The target is a MafI family immunity protein from Streptomyces, possibly a single domain of it.

Target sequence: MAALLGDSPLASEAVITDVRDLLSHGEEALAFDTMCSWIYEDALPLTRQFHARLVALASEMETPTSVQRLDELLGD

Starting nanobody, numbered sequentially along the chain: EVQLVESGGGVVQPGGSLRLSCVASRIDVPLYFMAWYRQTPGNQRDWLATIFDDGFKVYADSVKGRFTVSRDNAKNTVYLQMNSLRPEDTALYYCRDDRNDYWGQGTLVTVSS

Computed backbone of the complex, before any changes:
């Protein structure tokens, strides 16, 4: 999760700080969903490699809805 | 009816090769991206590779250079070519329609001398 956040397209320091804070309190699933929600809300472009990493982590966390519709951001 | 069926698993020696197949039967929606995962007992399913409908491929670092994913859209089939197999590759291998969250039942690969 932490490495994924570091490679993410998120640019807002406030958002990055909020996600990192959730991770520090053991709220990994909520942190992941928050990150994905902001990526979607800000329409940040995703590479296919990063998208596949998001989908894989969503499967591990059993939260497939967190990455729902993120394939719409594959701009390549 | 949507069904994914993996095949091609078996017992191979270290250093060997094996090709897995995943056949998708009739589905109502396009298969935009298909993926391979594997699972050992007591562990989470590990992502290995994804192939998109245009043939673009992405791999986990752990298998890059040894595994190759491919697809035949005319047959609705995805393949995983596994080379230079090691005992740690022993696992139950699954294909998945990642977009629609459909899983196959898995095919067992055992790498043992």

Every structure and binding outcome here comes from computation, and none from experiment.

## Design 1

Q: What does D98I, in the binder's CDR3, do to the starting design?

A: The modelled interaction gets much weaker. Asp98 rests against the target's Val55, so a hydrophobic replacement might seem suitable, yet the variant cannot be placed reliably. Isoleucine's branched bulk may fit this spot badly. The starting design remains the incumbent.

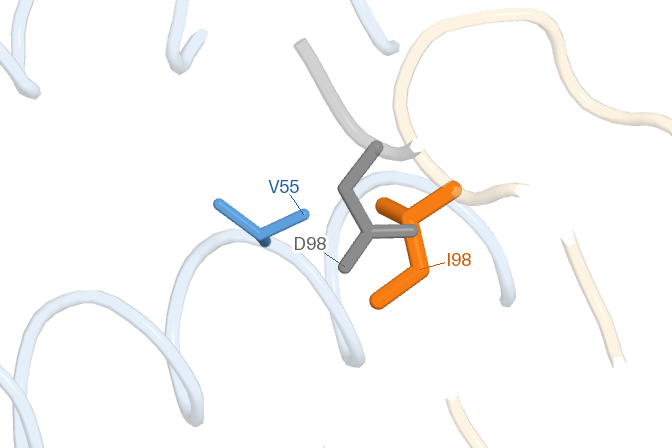
D98I beside target Val55, with the old side chain gray, the new one orange and target residues blue. Throughout, dashed lines are the polar contacts of just the one model drawn; the text counts only contacts that most of the models share.

## Design 2

Q: How does F52Y+R99K, spanning CDR2 and CDR3, fare?

A: Predicted affinity is higher, and this becomes the incumbent. Phe52 lay against the target's Arg48. Tyr52 keeps that contact, reaches His51 and Leu74, and hydrogen-bonds to His51 and the Arg48 backbone. Lys99 preserves the salt bridge to target Asp71.

Elsewhere, binder Tyr37 meets target Ser59, binder Val58 trades target Arg48 for Ala52, and binder Tyr59 loses its backbone hydrogen bond to target Gln49. The added hydroxyl plausibly helps, but neither mutation is tested alone.

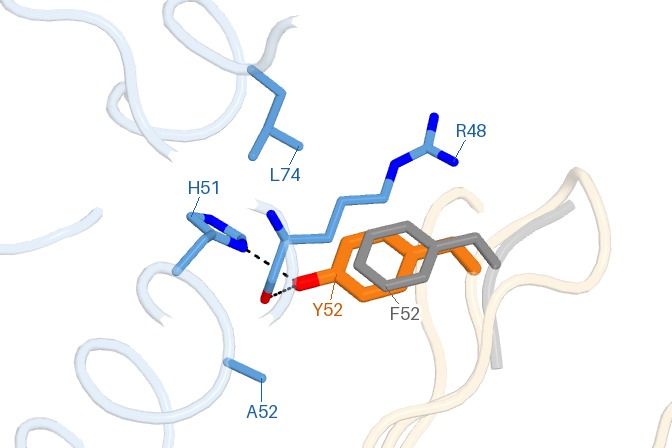
F52Y with target Arg48, His51, Ala52 and Leu74.

## Design 3

Q: What follows from Y59S+R96G, which shrinks two binder side chains?

A: The result is a far poorer predicted binder, with no dependable placement, and is set aside. Binder Tyr59 only grazed the target's Gln49, and Arg96 only grazed its Val55, Ser59 and Pro64. Such light contacts do not explain the drop; either residue may support the nanobody's own shape.

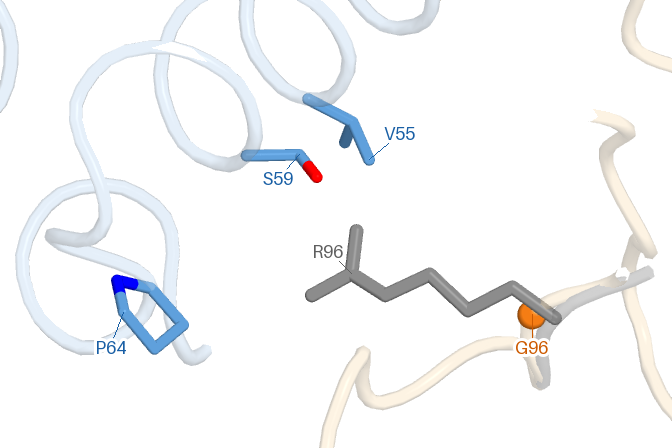
R96G with target Val55, Ser59 and Pro64.

## Design 4

Q: Does D101N, in CDR3, change the prediction?

A: Predicted affinity is about the same, so the incumbent stays. Asp101 sits against the target's Pro64, and the similarly sized Asn101 brushes it more lightly. Proline offers no charge to pair with, which may be why neutralizing this side chain matters little.

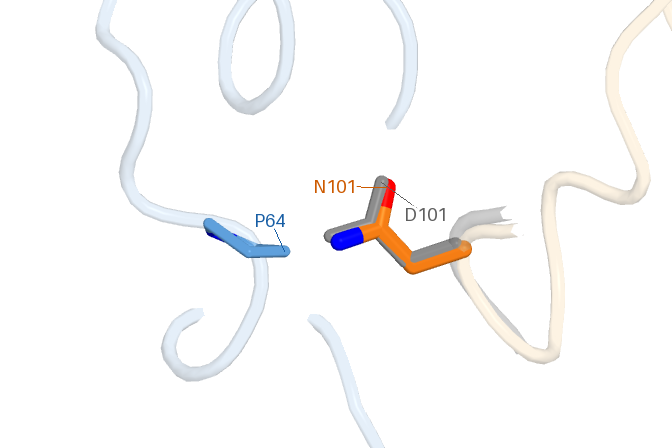
D101N next to target Pro64.

## Design 5

Q: What is the effect of Y32S+V58W, in CDR1 and CDR2?

A: The pair is computed to be strongly unfavorable and is dropped. Tyr32 had no consistent target contact, while Val58 nestled against the target's Gln49 and Ala52. The variant has no trustworthy binding position. Tryptophan may be too large against that helix, though Ser32 could contribute.

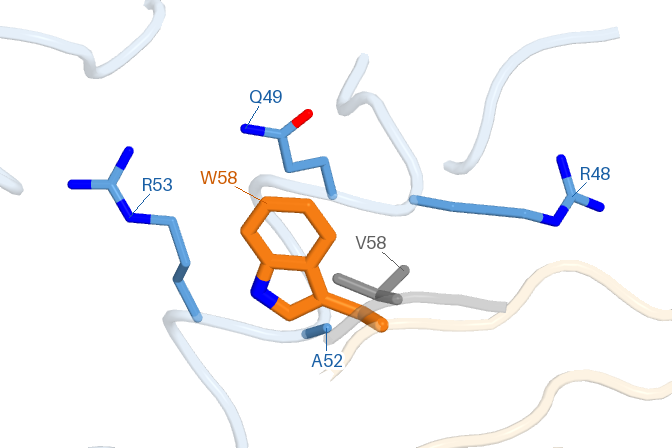
V58W with target Arg48, Gln49, Ala52 and Arg53.

## Design 6

Q: How does F33E+D98S, in CDR1 and CDR3, compare with the incumbent?

A: The modelled interaction gets weaker, and neither mutation is kept. Phe33 covered the target's His51 and Asp71, whereas Glu33 puts a negative charge near Asp71, probably causing repulsion. Ser98 hardly reaches target Val55, and binder Tyr52 no longer lies against target His51. Either mutation could be costly.

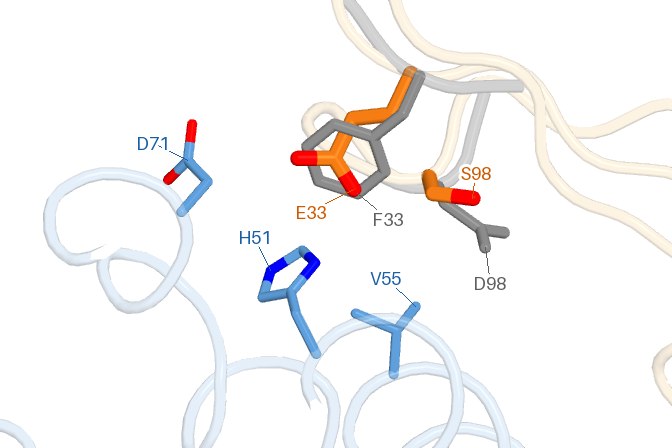
F33E+D98S with target His51, Val55 and Asp71.

## Design 7

Q: What happens with F33Y+D98P at the same two positions?

A: This is a better predicted binder and takes over as the incumbent. Tyr33 retains the ring's contacts with the target's His51 and Asp71 and extends to Val55. Pro98 also lies against Val55, and binder Tyr32 now meets target Leu74. Proline may give that valine a compact nonpolar partner while stiffening CDR3, but the credit belongs to the pair.

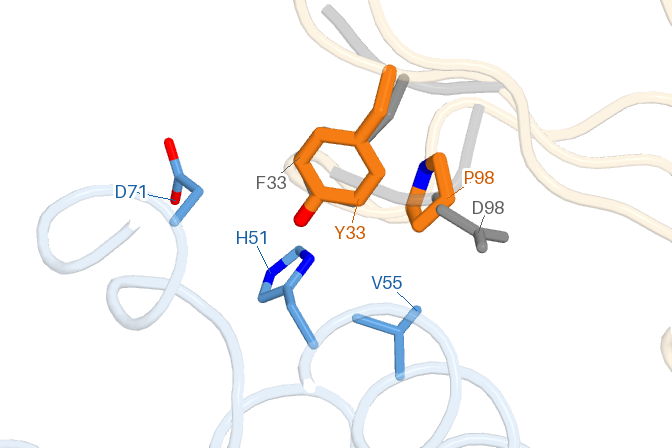
F33Y+D98P with target His51, Val55 and Asp71.

## Design 8

Q: Where does F56W+V58T, both in CDR2, leave predicted affinity?

A: It is lower, and the incumbent holds. Trp56 adds the target's Gln49 to the Arg48 contact that Phe56 made. Thr58, however, gives up valine's fit against target Gln49 and Ala52, only skimming the latter.

Binder Arg96 gains a hydrogen bond to target Ser59, and Lys99 leans on target Gln68. Against that, binder Tyr37 and Trp47 lose target Ser59 and Ala56, respectively, and Tyr52 loses its bond to the Arg48 backbone. The binder seems to settle less snugly.

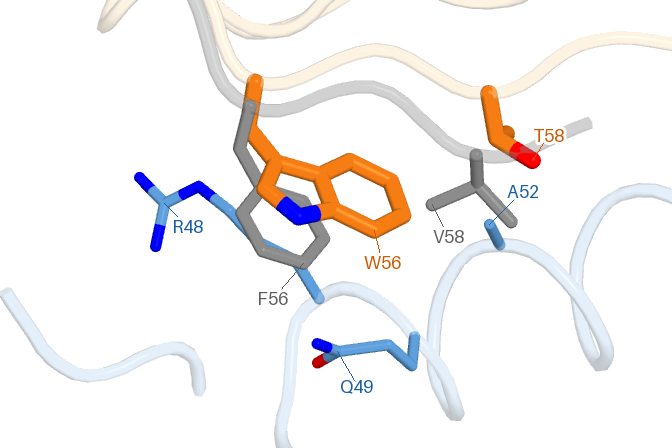
F56W+V58T with target Arg48, Gln49 and Ala52.

## Design 9

Q: What does V58F do on its own?

A: Predicted affinity is much lower, and Val58 stays. Where valine fitted against the target's Gln49 and Ala52, phenylalanine leaves the binder without a reliable docking position. Both side chains are hydrophobic, so size or shape is the likely problem.

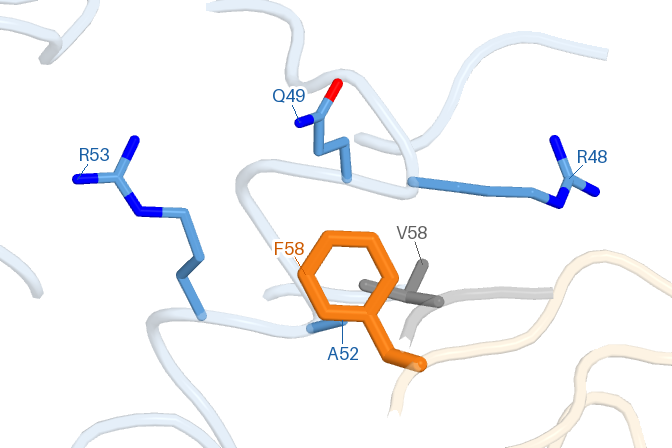
V58F with target Arg48, Gln49, Ala52 and Arg53.

## Design 10

Q: How does V29Y+V58Y, a tyrosine each in CDR1 and CDR2, turn out?

A: It is a much poorer predicted binder and is not carried forward. Position 29 makes no lasting target contact before or after. Tyr58 keeps the target's Ala52 but exchanges Gln49 for Arg53. Binder Tyr52, Asp54 and Phe56 pick up contacts with target Ala52, Arg48 and Gln49, respectively. These gains do not explain the decline, though the ring may force CDR2 into an awkward fit.

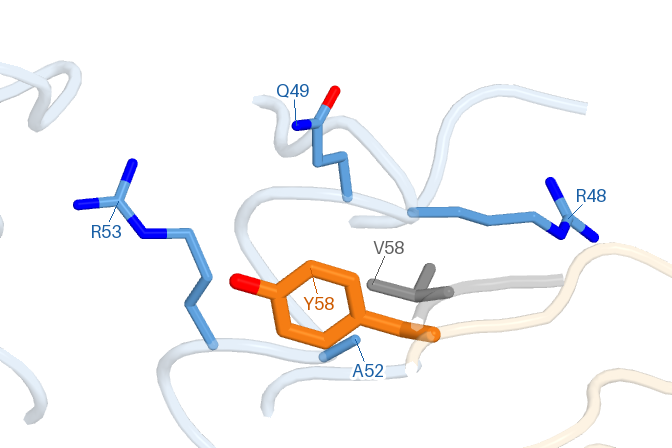
V58Y with target Arg48, Gln49, Ala52 and Arg53.

## Design 11

Q: What comes of Y52H+D54W in CDR2?

A: The modelled interaction gets far weaker, so the incumbent stands. Tyr52 was hydrogen-bonded to the target's His51 and the backbone of Arg48 and Ala52, while Asp54 formed a salt bridge with Arg48. Histidine has a shorter reach and tryptophan has no charge. With no credible placement for the variant, the two losses cannot be separated.

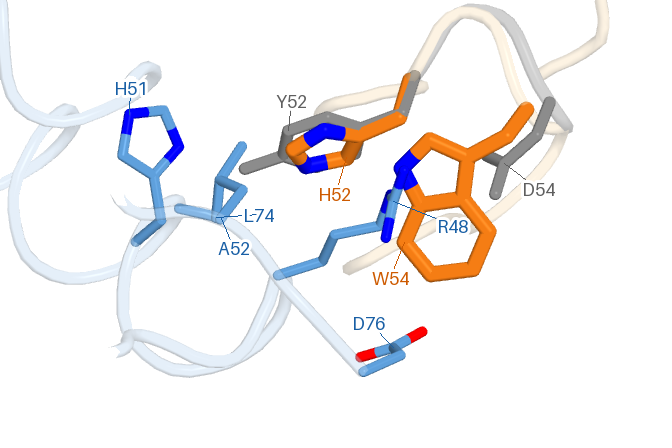
Y52H+D54W laid onto the earlier design's pose, with target Arg48, His51, Ala52, Leu74 and Asp76.

## Design 12

Q: How does V58T+K99R, in CDR2 and CDR3, perform?

A: Predicted affinity falls sharply, and both mutations are discarded. Val58 met the target's Gln49 and Ala52, and Lys99 paired with its Asp71 and hydrogen-bonded to the Gln68 backbone. The variant finds no convincing position. Arginine bridged to Asp71 in the starting design, so an inability to pair is an unlikely cause; threonine's polarity or arginine's bulk may matter.

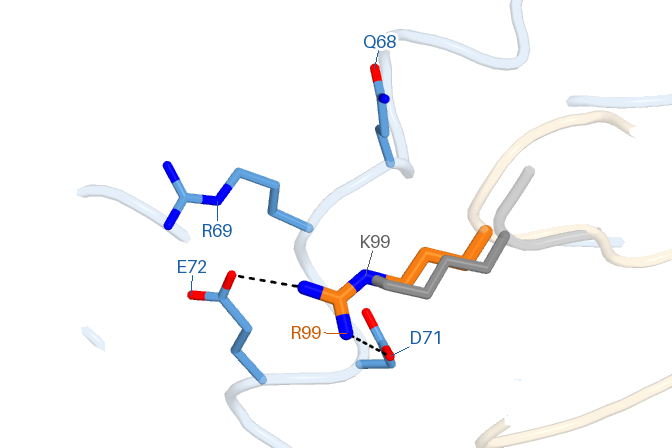
K99R with target Gln68, Arg69, Asp71 and Glu72.

## Design 13

Q: What is the outcome of Y32L+V58Y, in CDR1 and CDR2?

A: The combination is computed to be unfavorable, leaving the incumbent in place. Tyr32 touched the target's Asp71 and Leu74, but the shorter Leu32 reaches only Asp71. Tyr58 again moves from target Gln49 to Arg53 while keeping Ala52, with the same neighboring CDR2 gains as in design 10. The decline is smaller here, so the partner mutation appears to matter too.

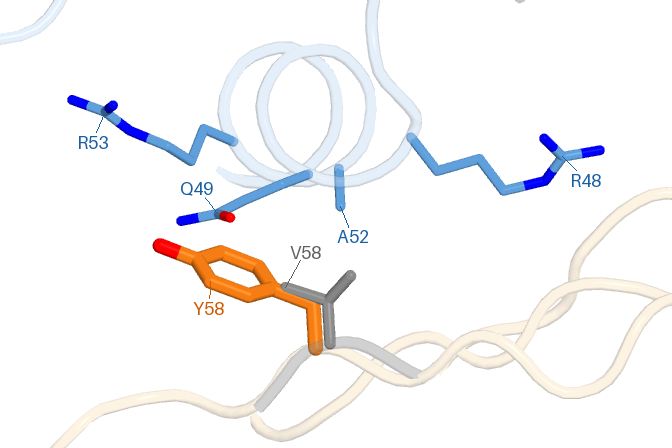
V58Y with target Arg48, Gln49, Ala52 and Arg53.

## Design 14

Q: What does Y52I+D101S, in CDR2 and CDR3, produce?

A: A far poorer predicted binder results, and it is passed over. No reliable complex emerges. Isoleucine lacks the ring and hydroxyl with which Tyr52 engaged the target's Arg48, His51, Ala52 and Leu74. Asp101 merely rested on target Pro64 and tolerated asparagine, so position 52 is the likelier cause, although serine is not tested alone.

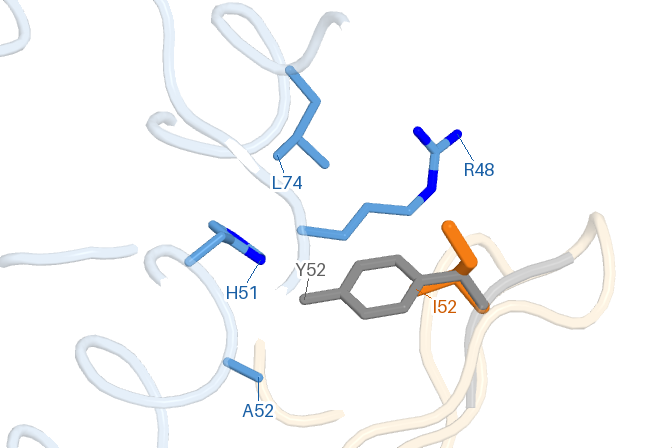
Y52I laid onto the earlier design's pose, with target Arg48, His51, Ala52 and Leu74.

## Design 15

Q: How does the incumbent respond to V58Y+K99R?

A: The modelled interaction gets much weaker, and the pair is not adopted. Tyr58 again contacts the target's Ala52 and Arg53. Arg99 keeps the salt bridge to target Asp71 but lacks lysine's bond to the Gln68 backbone.

Binder Tyr32 leaves target Asp71 and Leu74, and Tyr52 loses its bond to the Arg48 backbone. Binder Tyr52 gains contact with target Ala52, while binder Asp53 forms a salt bridge with Arg48 and Asp54 presses against it, but these apparently cannot compensate.

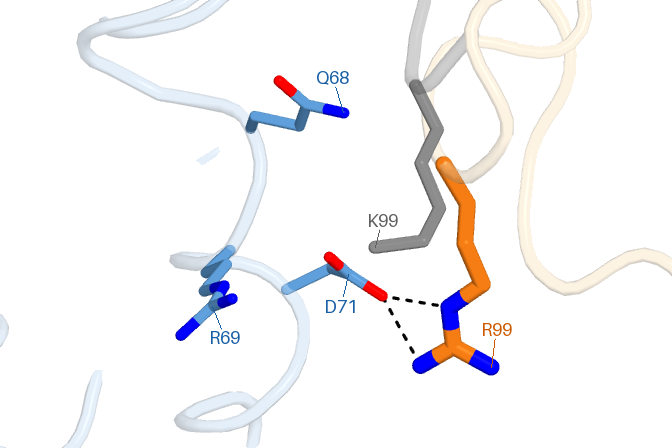
K99R with target Gln68, Arg69 and Asp71.

## Design 16

Q: What does K99N do by itself?

A: Predicted affinity is lower, so Lys99 is retained. Short, neutral asparagine loses the salt bridge to the target's Asp71 and the bond to its Gln68 backbone, only brushing Arg69 and Asp71. Binder Tyr32 also loses target Asp71 and Leu74. A long, positive side chain appears useful here.

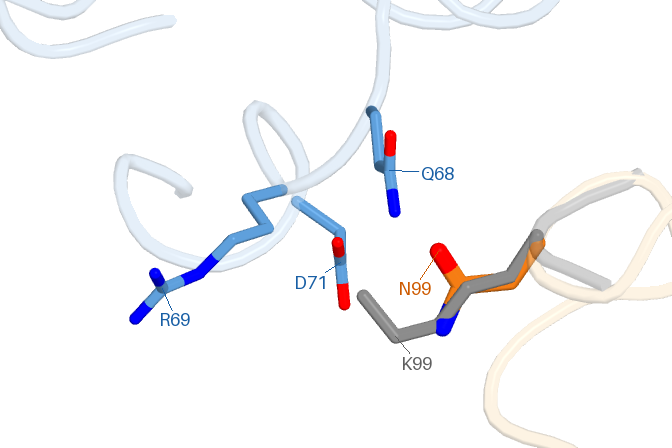
K99N with target Gln68, Arg69 and Asp71.

## Design 17

Q: What effect does Y32R have in CDR1?

A: The mutation is computed to be favorable and gives a new incumbent. Tyr32 lay against the target's Asp71 and Leu74. Arg32 keeps Leu74, hydrogen-bonds to the Asp71 backbone and forms a salt bridge with Asp76 in the target's terminal loop. Binder Asp54 and Lys99 also settle against target Arg48 and Gln68, respectively. These gains seem to outweigh bringing a positive charge near Arg48.

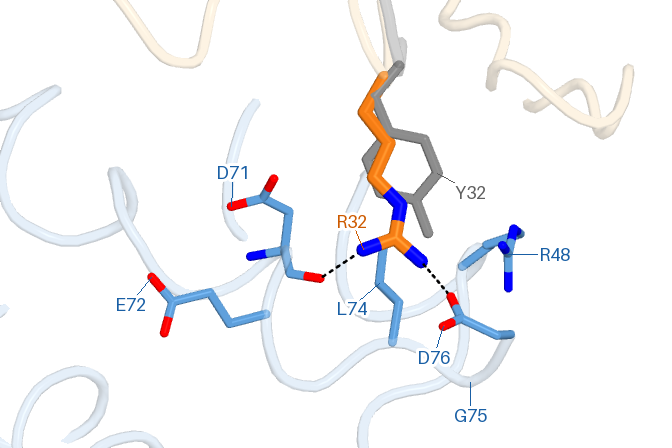
Y32R with target Arg48, Asp71, Leu74 and Asp76.

## Design 18

Q: How does V29Y+D101N, in CDR1 and CDR3, compare?

A: The modelled interaction is essentially unchanged, and the incumbent stays. Tyr29, like valine, has no regular target contact, and Asn101 rests on the target's Pro64 as aspartate did. This suggests that V58Y drove the decline in design 10, although the background differs.

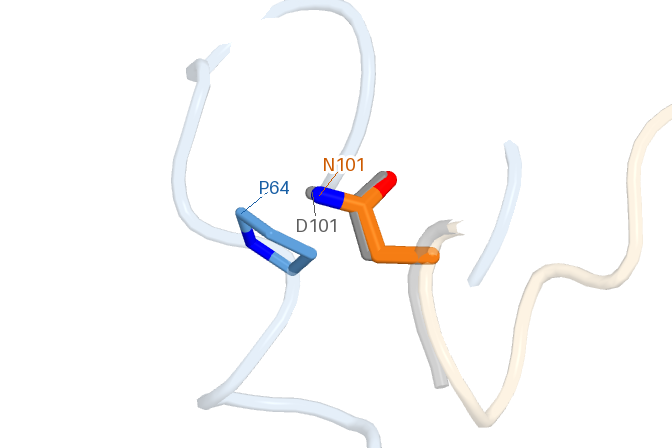
D101N next to target Pro64.

## What the predictions favor

Design 17 is the best overall, carrying Y32R+F33Y+F52Y+D98P+R99K. Its predicted affinity is much higher than the starting design's, and its interface is modelled with moderate confidence.

Final sequence: EVQLVESGGGVVQPGGSLRLSCVASRIDVPLRYMAWYRQTPGNQRDWLATIYDDGFKVYADSVKGRFTVSRDNAKNTVYLQMNSLRPEDTALYYCRDPKNDYWGQGTLVTVSS

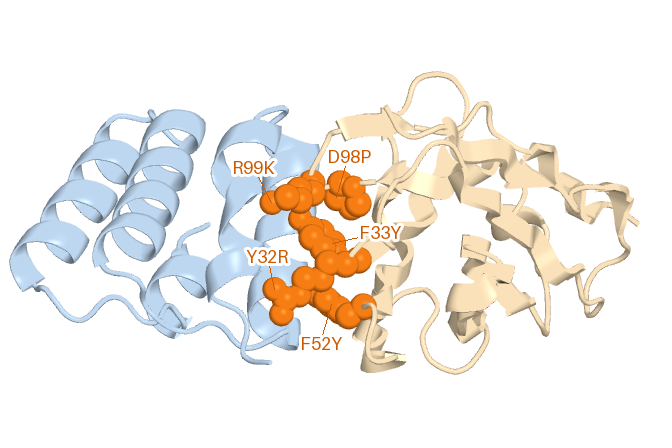
The final complex, with the target pale blue, the binder pale orange and side chains that differ from the start as orange spheres.

Along the target helix from Arg48 to Glu60, the predictions favor aromatic rings beside compact side chains. Binder Tyr52 supplies both a ring and hydrogen bonds around target Arg48 and His51, and binder Asp54 and Phe56 also engage Arg48. Tyr33 and Pro98 cover target Val55, while small, nonpolar Val58 fits against target Gln49 and Ala52. From the framework, Trp47, Tyr37 and Gln44 meet target Ala56, Ser59 and Glu60, respectively, though none is varied here.

Near the target's acidic C-terminal end, long positive side chains are favored: Lys99 for Asp71 and Arg32 for Asp76. Binder positions 29 and 101 appear to tolerate tyrosine and asparagine, respectively, without gain.

The predictions argue against an aromatic ring at binder position 58, isoleucine at 98 and asparagine at 99. Paired mutations also warn, less directly, against threonine at 58, an acid at 33, replacing Tyr52 or Asp54, returning to arginine at 99, and shrinking Tyr59 and Arg96 together.